Biochemist: The target is TsaE, a tRNA threonylcarbamoyladenosine biosynthesis protein from the Bacteroidota/Chlorobiota group, and the binder is a 72-residue helical miniprotein.

Target sequence: MADLSRIDDLLPVETESPEATVTLGRKIATALERGDVVALVGDLGTGKTHLVSGVAAACGAGPGDVTSPTFTIAHEYASNPPVYHLDLYRLSGPEDVLSSGAAEYLDRDGICLVEWPERAGRLLPLDTVVLRLTHAGGDRRRIERPAMEDAQGE

Starting binder: MKTRKEKDKEFIEKLKANPNLTYDEFEKEGLEFIKKNGYSPEIGMDYLVSKMGRPELEEEYEKKKKKKKKKQ

Predicted starting complex, target first:
């Protein structure tokens, strides 16, 4: 069960390099535990994979374990707890996610980090933690929990 | 001692146990639960609607979602 107060102590933040984004991932991992799902929202190049590698490293994965095979949607790190990295970029929606088999990782007893979570839609668990990553100029990135907006037009 | 996952499951089952639940009641109860627990409204409401298995709730939810997108 994710410790949202610890996450909110870390965020929002701007990182100044890929290495700083990896370090942030290590810190966020201290707020995560088995069964947690983290949705990473952001355009290409905003550091999502660097953040994942930081989380995995904090859970004991080796540096050489950070690989994103071209044809593999899901990557499992040899860590404790296990870390699963889903990259849904190439899928078109929840039906595709189900038919690919990737949805099973959302229920596994480990930490699951999901890139392009919009493609999973309703498949994401209710208590999914959302992190938004955006460009902040040069090598700088902004990482935050999106604001809680209940309804537009309030 | 109930986990967050177990409390979430209990909440969903409570809503499903009311076959006469209106969309307005569903939305109010859902958003209140989501806010109380610090969950994401967009992800949370998508998930809750999907677990109800009631097409009329899903239709109303999708209609309101479209209106929010157009107002942006």
């Amino acid at each position: 069960m994710a410790d949202l107060s610890r996450i909110d102590d870390l965020l929002p933040v701007e990182t100044e390099s890929p290495e700083a984004t990896v370090t942030l991932g290590r810190k966020i991992a201290t707020a995560l535990e088995r069964g947690d799902v983290v949705a990473l929202v952001g355009d290409l190049g905003t550091g999502k994979t660097h953040l994942v590698s930081g989380v995995a490293a904090a859970c004991g994965a080796g540096p050489g374990d950070v690989t994103s095979p071209t044809f593999t949607i899901a990557h499992e790190y040899a860590s404790n707890p296990p870390v699963y990295h889903l990259d849904l970029y190439r899928l078109s929606g929840p039906e595709d996610v189900l038919s690919s088999g990737a949805a099973e990782y959302l229920d596994r007893d480990g930490i699951c980090l999901v890139e392009w979570p919009e493609r999973a839609g309703r498949l994401l668990p209710l208590d999914t933690v959302v992190l938004r990553l955006t460009h902040a100029g040069g090598d700088r990135r902004r990482i935050e929990r999106p604001a809680m907006e209940d309804a537009q037009g309030e | 001692m109930k986990t967050r996952k177990e409390k979430d499951k209990e909440f969903i089952e409570k809503l499903k146990a009311n076959p006469n639940l209106t969309y307005d009641e569903f939305e109010k109860e859902g958003l209140e639960f989501i806010k109380k627990n610090g969950y994401s409204p967009e992800i949370g409401m998508d998930y809750l609607v999907s677990k109800m298995g009631r097409p009329e709730l899903e239709e109303e939810y999708e209609k309101k979602k479209k209106k929010k997108k157009k107002k942006q």

Where do they meet?

Structural biologist: Mostly on target loops, especially the stretch from R122 to T128, with V130, R145, M148 and the N-terminus nearby. All structures and binding outcomes here are predictions from modeled complexes, with nothing measured.

Biochemist: What do the binder substitutions K35R/S40N do?

Structural biologist: The variant ranks better and becomes the working design. In helix 2, K35 lies against the target's M148, whereas R35 finds no lasting partner. In the following loop, S40 only grazes the target's V130, while the larger N40 rests against it. That added packing may explain the gain, though the substitutions come together.

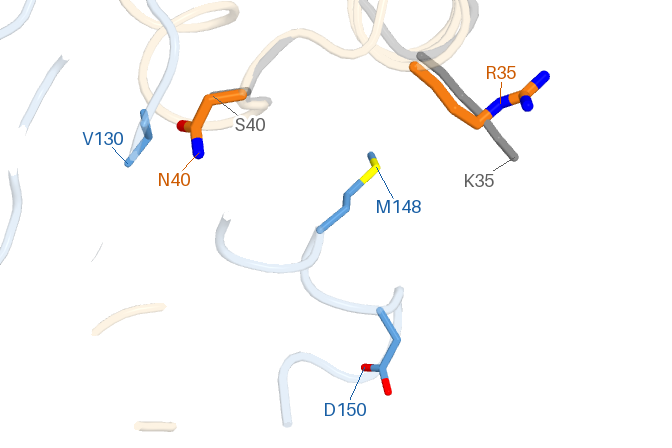
K35R/S40N near the target's V130, M148 and D150, with old side chains gray, new ones orange and target residues blue. These views use one predicted model apiece and draw its polar contacts as dashes; the text goes by what most predictions agree on, which may be fewer bonds.

Biochemist: And I43E, in helix 3?

Structural biologist: Computed binding goes down sharply. I43 nestles against the target's L124, T128 and V130, and with glutamate there is no reliable placement of the binder. Burying a charge in this largely nonpolar patch is probably costly.

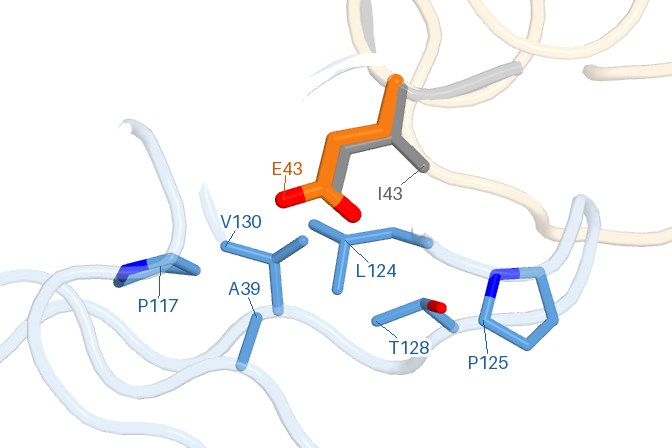
I43E laid onto the earlier pose, near the target's L124, T128 and V130.

Biochemist: What about Y39F/Y47H?

Structural biologist: It ranks far worse, leaving the binding mode uncertain. The binder's loop residue Y39 lies on the target's L126 and D127, and Y47 in helix 3 covers P125 and L126. Phenylalanine drops a hydroxyl, while histidine offers a smaller, more polar ring. Either could contribute.

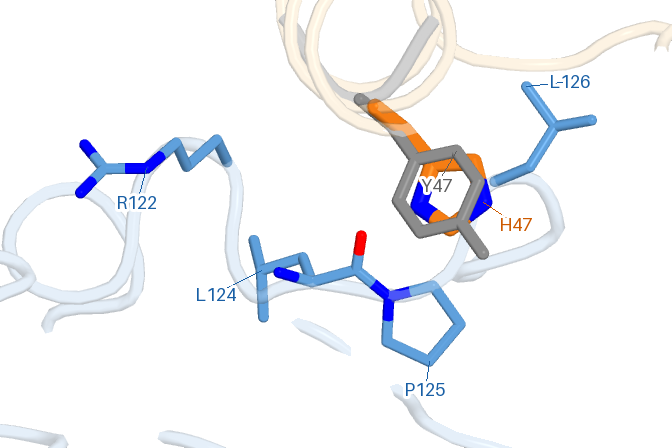
Y47H beside the target's R122, L124, P125 and L126.

Biochemist: How does Y47L fare alone?

Structural biologist: It is expected to be a much weaker binder, and no dependable pose emerges. Hydrophobicity alone seems insufficient here: leucine probably cannot match the reach and flat face that tyrosine presents to the target's P125 and L126.

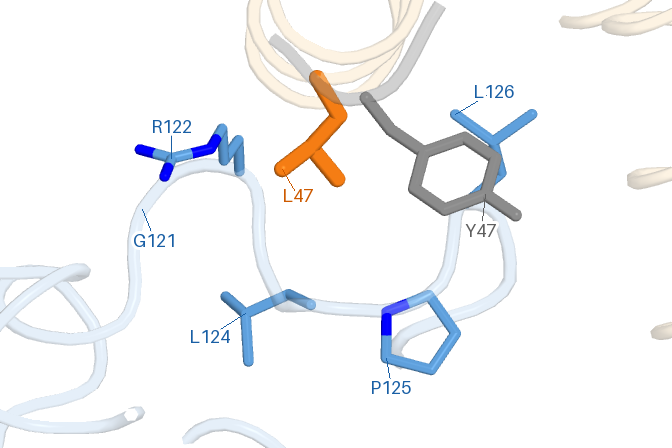
Y47L beside the target's R122, L124, P125 and L126.

Biochemist: What happens with G38A/I43L?

Structural biologist: The pair is expected to hurt badly, and the complex cannot be placed with confidence. The binder's G38 hydrogen-bonds through its backbone to the target's R145, and alanine may strain that loop. Leucine branches differently from isoleucine and may fit poorly against L124, T128 and V130. Neither effect is isolated.

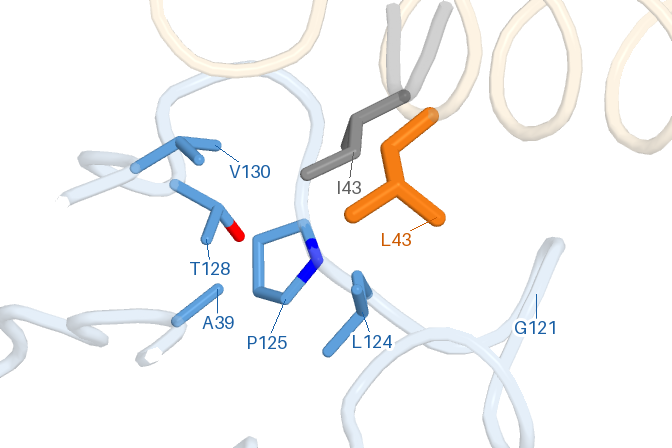
I43L laid onto the earlier pose, near the target's L124, T128 and V130.

Biochemist: And P41S, in helix 3?

Structural biologist: Computed binding is essentially unchanged, so the working design stays. Proline leans on the target's M148, while serine merely brushes E149. The M148 contact appears dispensable.

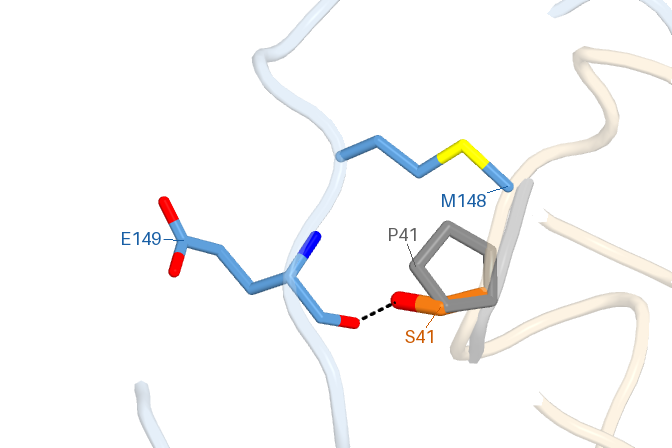
P41S near the target's M148 and E149.

Biochemist: What does L31F/N40D give?

Structural biologist: This one ranks worse. L31 in helix 2 has no regular target partner, whereas F31 reaches the target's D150. D40 still sits on V130, as N40 does. A charge beside valine could be unfavorable, but so could a nonpolar ring beside aspartate.

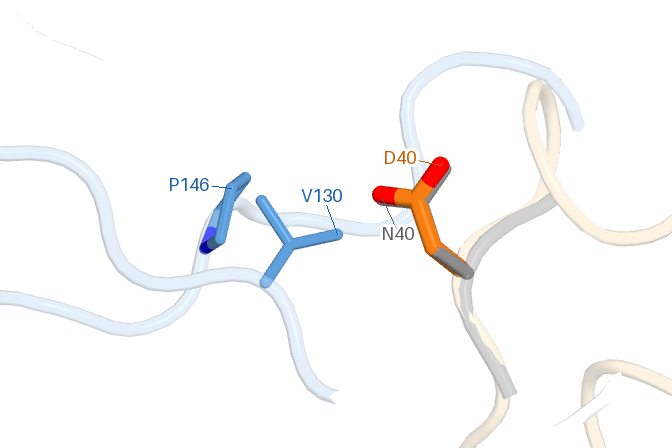
N40D near the target's V130 and P146.

Biochemist: How about P41V/G44E, both in helix 3?

Structural biologist: They are expected to reduce affinity greatly, with no trustworthy pose. P41 touches the target's M148, and G44 just skims L126. Since serine is tolerated at 41, I suspect glutamate crowds the space beside L126, though valine could also interfere.

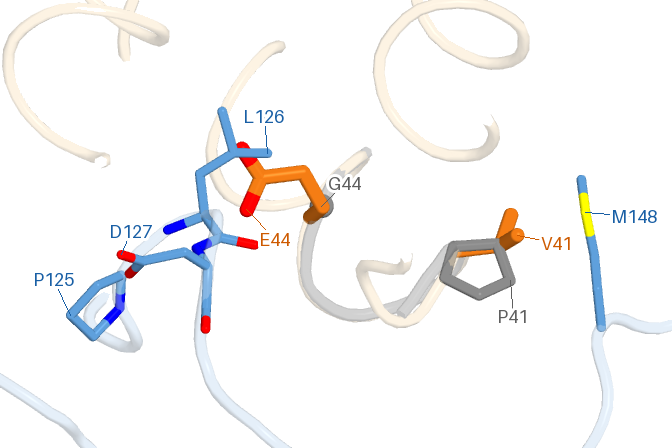
P41V/G44E laid onto the earlier pose, near the target's L126, D127 and M148.

Biochemist: What comes of D8N/K68R?

Structural biologist: Computed binding goes up substantially, and this becomes the working design. In helix 1, D8 rests on the target's L126 but puts its negative charge close to D127. N8 keeps the packing and hydrogen-bonds to D127. In helix 4, K68's salt bridge to the target's E149 gives way to a glancing contact between R68 and A151. The binder's R4 also gains a salt bridge to D36, and its I34 gains packing on L126. Trading repulsion for a hydrogen bond is the likeliest cause, although D8N is not seen alone.

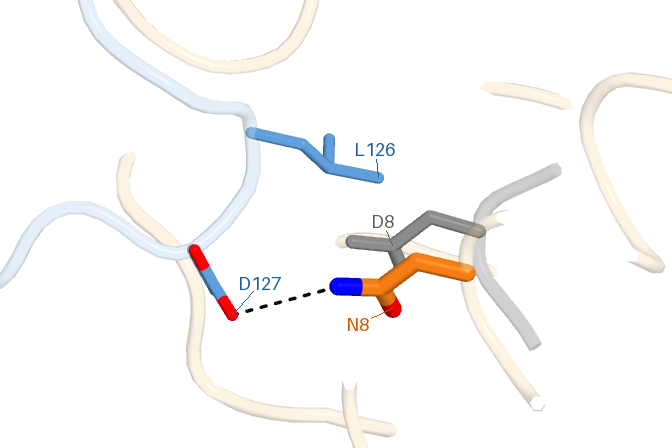
D8N beside the target's L126 and D127.

Biochemist: And L31F/P41N?

Structural biologist: It ranks about level and is not carried forward. L31 now grazes the target's Q152, while F31 lies against A151. N41 exchanges proline's packing on M148 and E149 for a hydrogen bond to the E149 backbone. This edge seems accommodating, which hints that N40D caused the earlier drop with L31F.

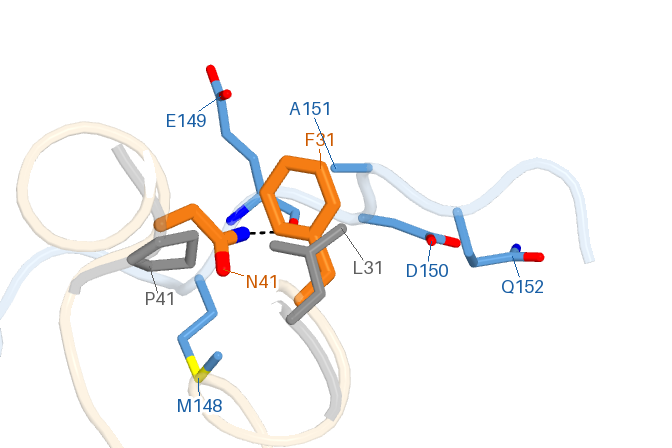
L31F/P41N along the target's stretch from M148 to Q152.

Biochemist: What about Y39N/N40L in the binder's loop?

Structural biologist: The variant ranks much worse, and its docking is unresolved. Asparagine removes the ring that covers the target's L126 and D127, while leucine replaces the amide on V130. Losing the ring is a plausible cause, but the two cannot be separated.

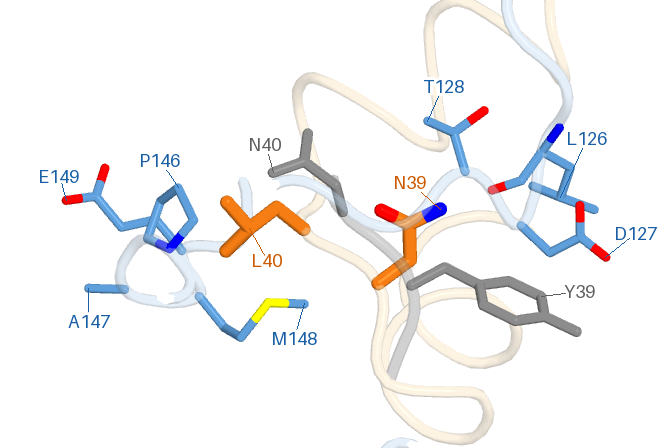
Y39N/N40L laid onto the earlier pose, near the target's L126, D127 and T128.

Biochemist: And Y47L/L48Q?

Structural biologist: Computed binding goes down steeply, with no convincing pose. The binder loses its ring over the target's P125 and L126, and a polar amide replaces another hydrophobic partner of L126. Y47L alone already causes a large drop, so this says little about L48Q.

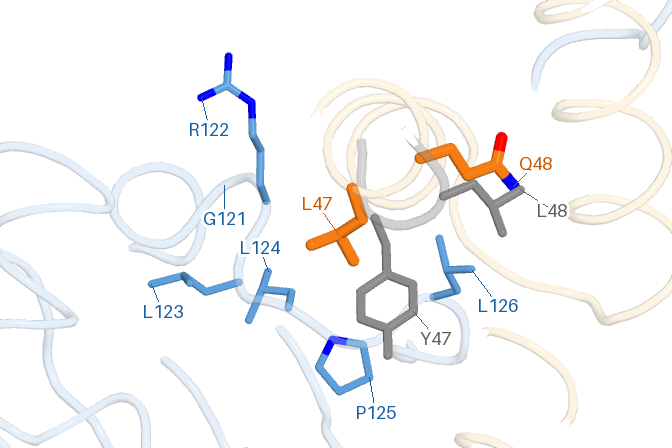
Y47L/L48Q beside the target's stretch from G121 to L126.

Biochemist: What does R4H/N8A do in helix 1?

Structural biologist: It is expected to weaken the binder greatly. H4 still touches the target's M1 and D127 but lacks arginine's salt bridges to D36 and D127. A8 loses the hydrogen bond to D127 and hardly reaches L126. The pose shifts: the binder's I43 picks up L126, but F33 and I34 leave it, and K5 loses its salt bridge to D127. These polar links probably help hold the hydrophobic contacts in register.

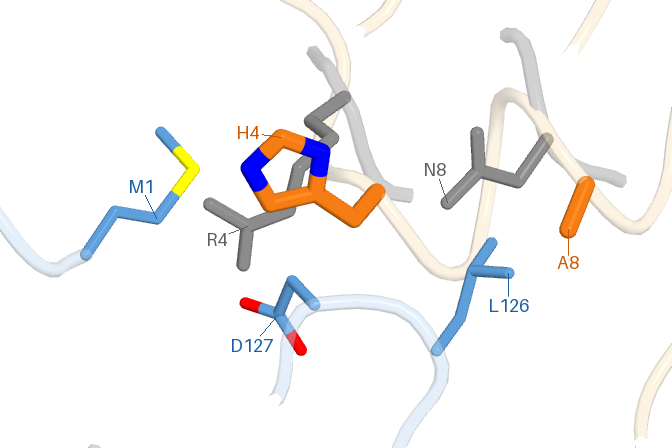
R4H/N8A near the target's M1, L126 and D127, with the old binder laid onto the new pose.

Biochemist: How does K5Q/K28P fare?

Structural biologist: It ranks far worse, and the binder's position becomes doubtful. K5 pairs with the target's D127 and hydrogen-bonds to the backbone of G35, and neutral glutamine cannot form that salt bridge. K28 has no consistent target contact, but proline could disrupt helix 2. Either would be a reasonable explanation.

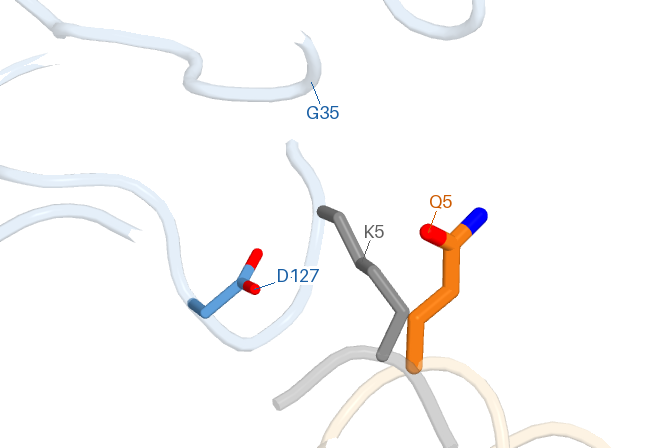
K5Q laid onto the earlier pose, near the target's G35 and D127.

Biochemist: And Y39F/Y47R?

Structural biologist: The pair is expected to hurt. F39 preserves tyrosine's contacts with the target's L126 and D127. R47 keeps L126 and hydrogen-bonds to the R122 backbone, but loses P125. Arginine's long chain may partly stand in for the ring. The drop is smaller than with Y39F/Y47H, pointing to histidine in that case, though the working design has changed since.

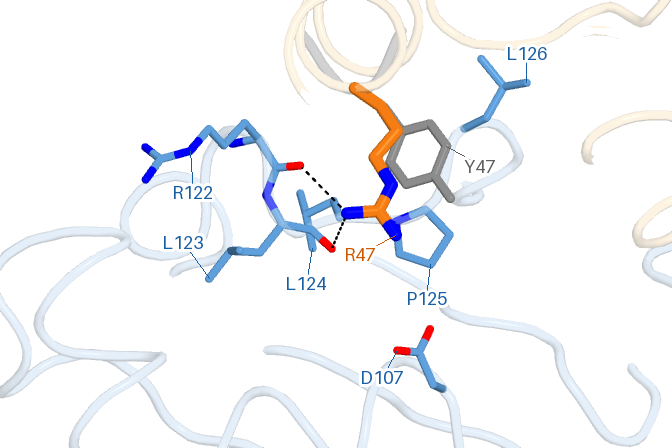
Y47R near the target's R122, P125 and L126.

Biochemist: What about I43V?

Structural biologist: It is expected to enhance affinity and becomes the working design. I43 touches the target's L124 and T128 at this stage, and V43 keeps only L124, so the contacts do not explain the gain. Perhaps a smaller side chain with the same beta branching seats more comfortably.

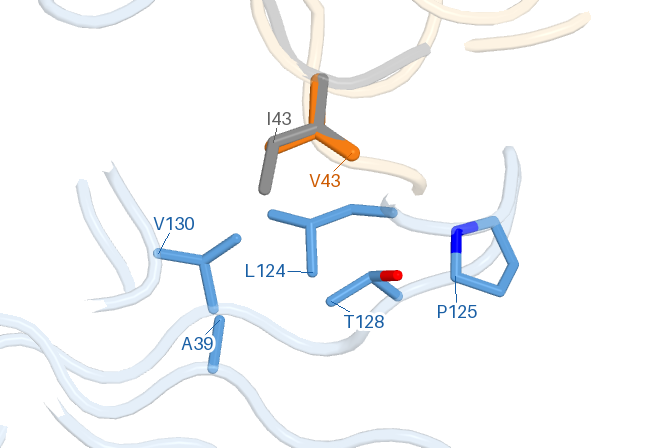
I43V near the target's L124, T128 and V130.

Biochemist: Which design is best overall?

Structural biologist: The one carrying D8N/K35R/S40N/I43V/K68R. It ranks far better than the start, and its predicted interface is confident.

Final binder: MKTRKEKNKEFIEKLKANPNLTYDEFEKEGLEFIRKNGYNPEVGMDYLVSKMGRPELEEEYEKKKKKRKKKQ

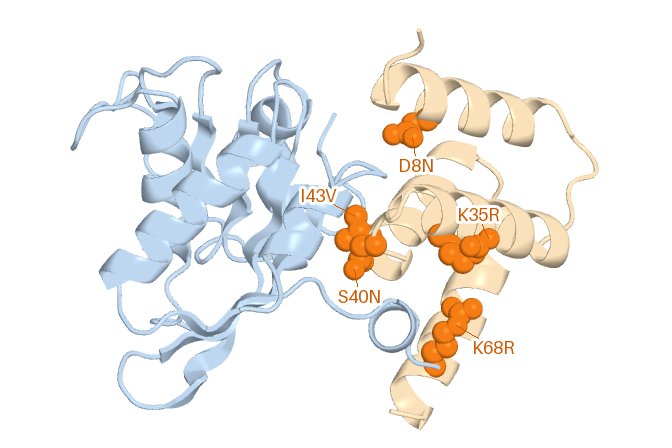
The whole final complex, with the target pale blue, the binder pale orange and side chains that differ from the start as orange spheres.

Biochemist: So what does this target want from a binder?

Structural biologist: The predictions favor a hydrophobic cradle for the target's L126, built from the binder's F33, I34, Y39, Y47 and L48. Tyrosine is preferred at 47, where it also covers P125, and a ring seems useful at 39. Position 43 favors a compact, beta-branched hydrophobe against L124, with valine the best tried. Around the target's D127, they favor positive charges at binder positions 4 and 5 and a neutral hydrogen-bond donor at 8. Asparagine at 40 suits V130, while 41 tolerates small polar residues.

They argue against glutamate at 43 and leucine at 47. More tentatively, since the evidence comes from paired substitutions, avoid acidic residues at 8 and 40, larger replacements for G38 and G44, and proline within helix 2.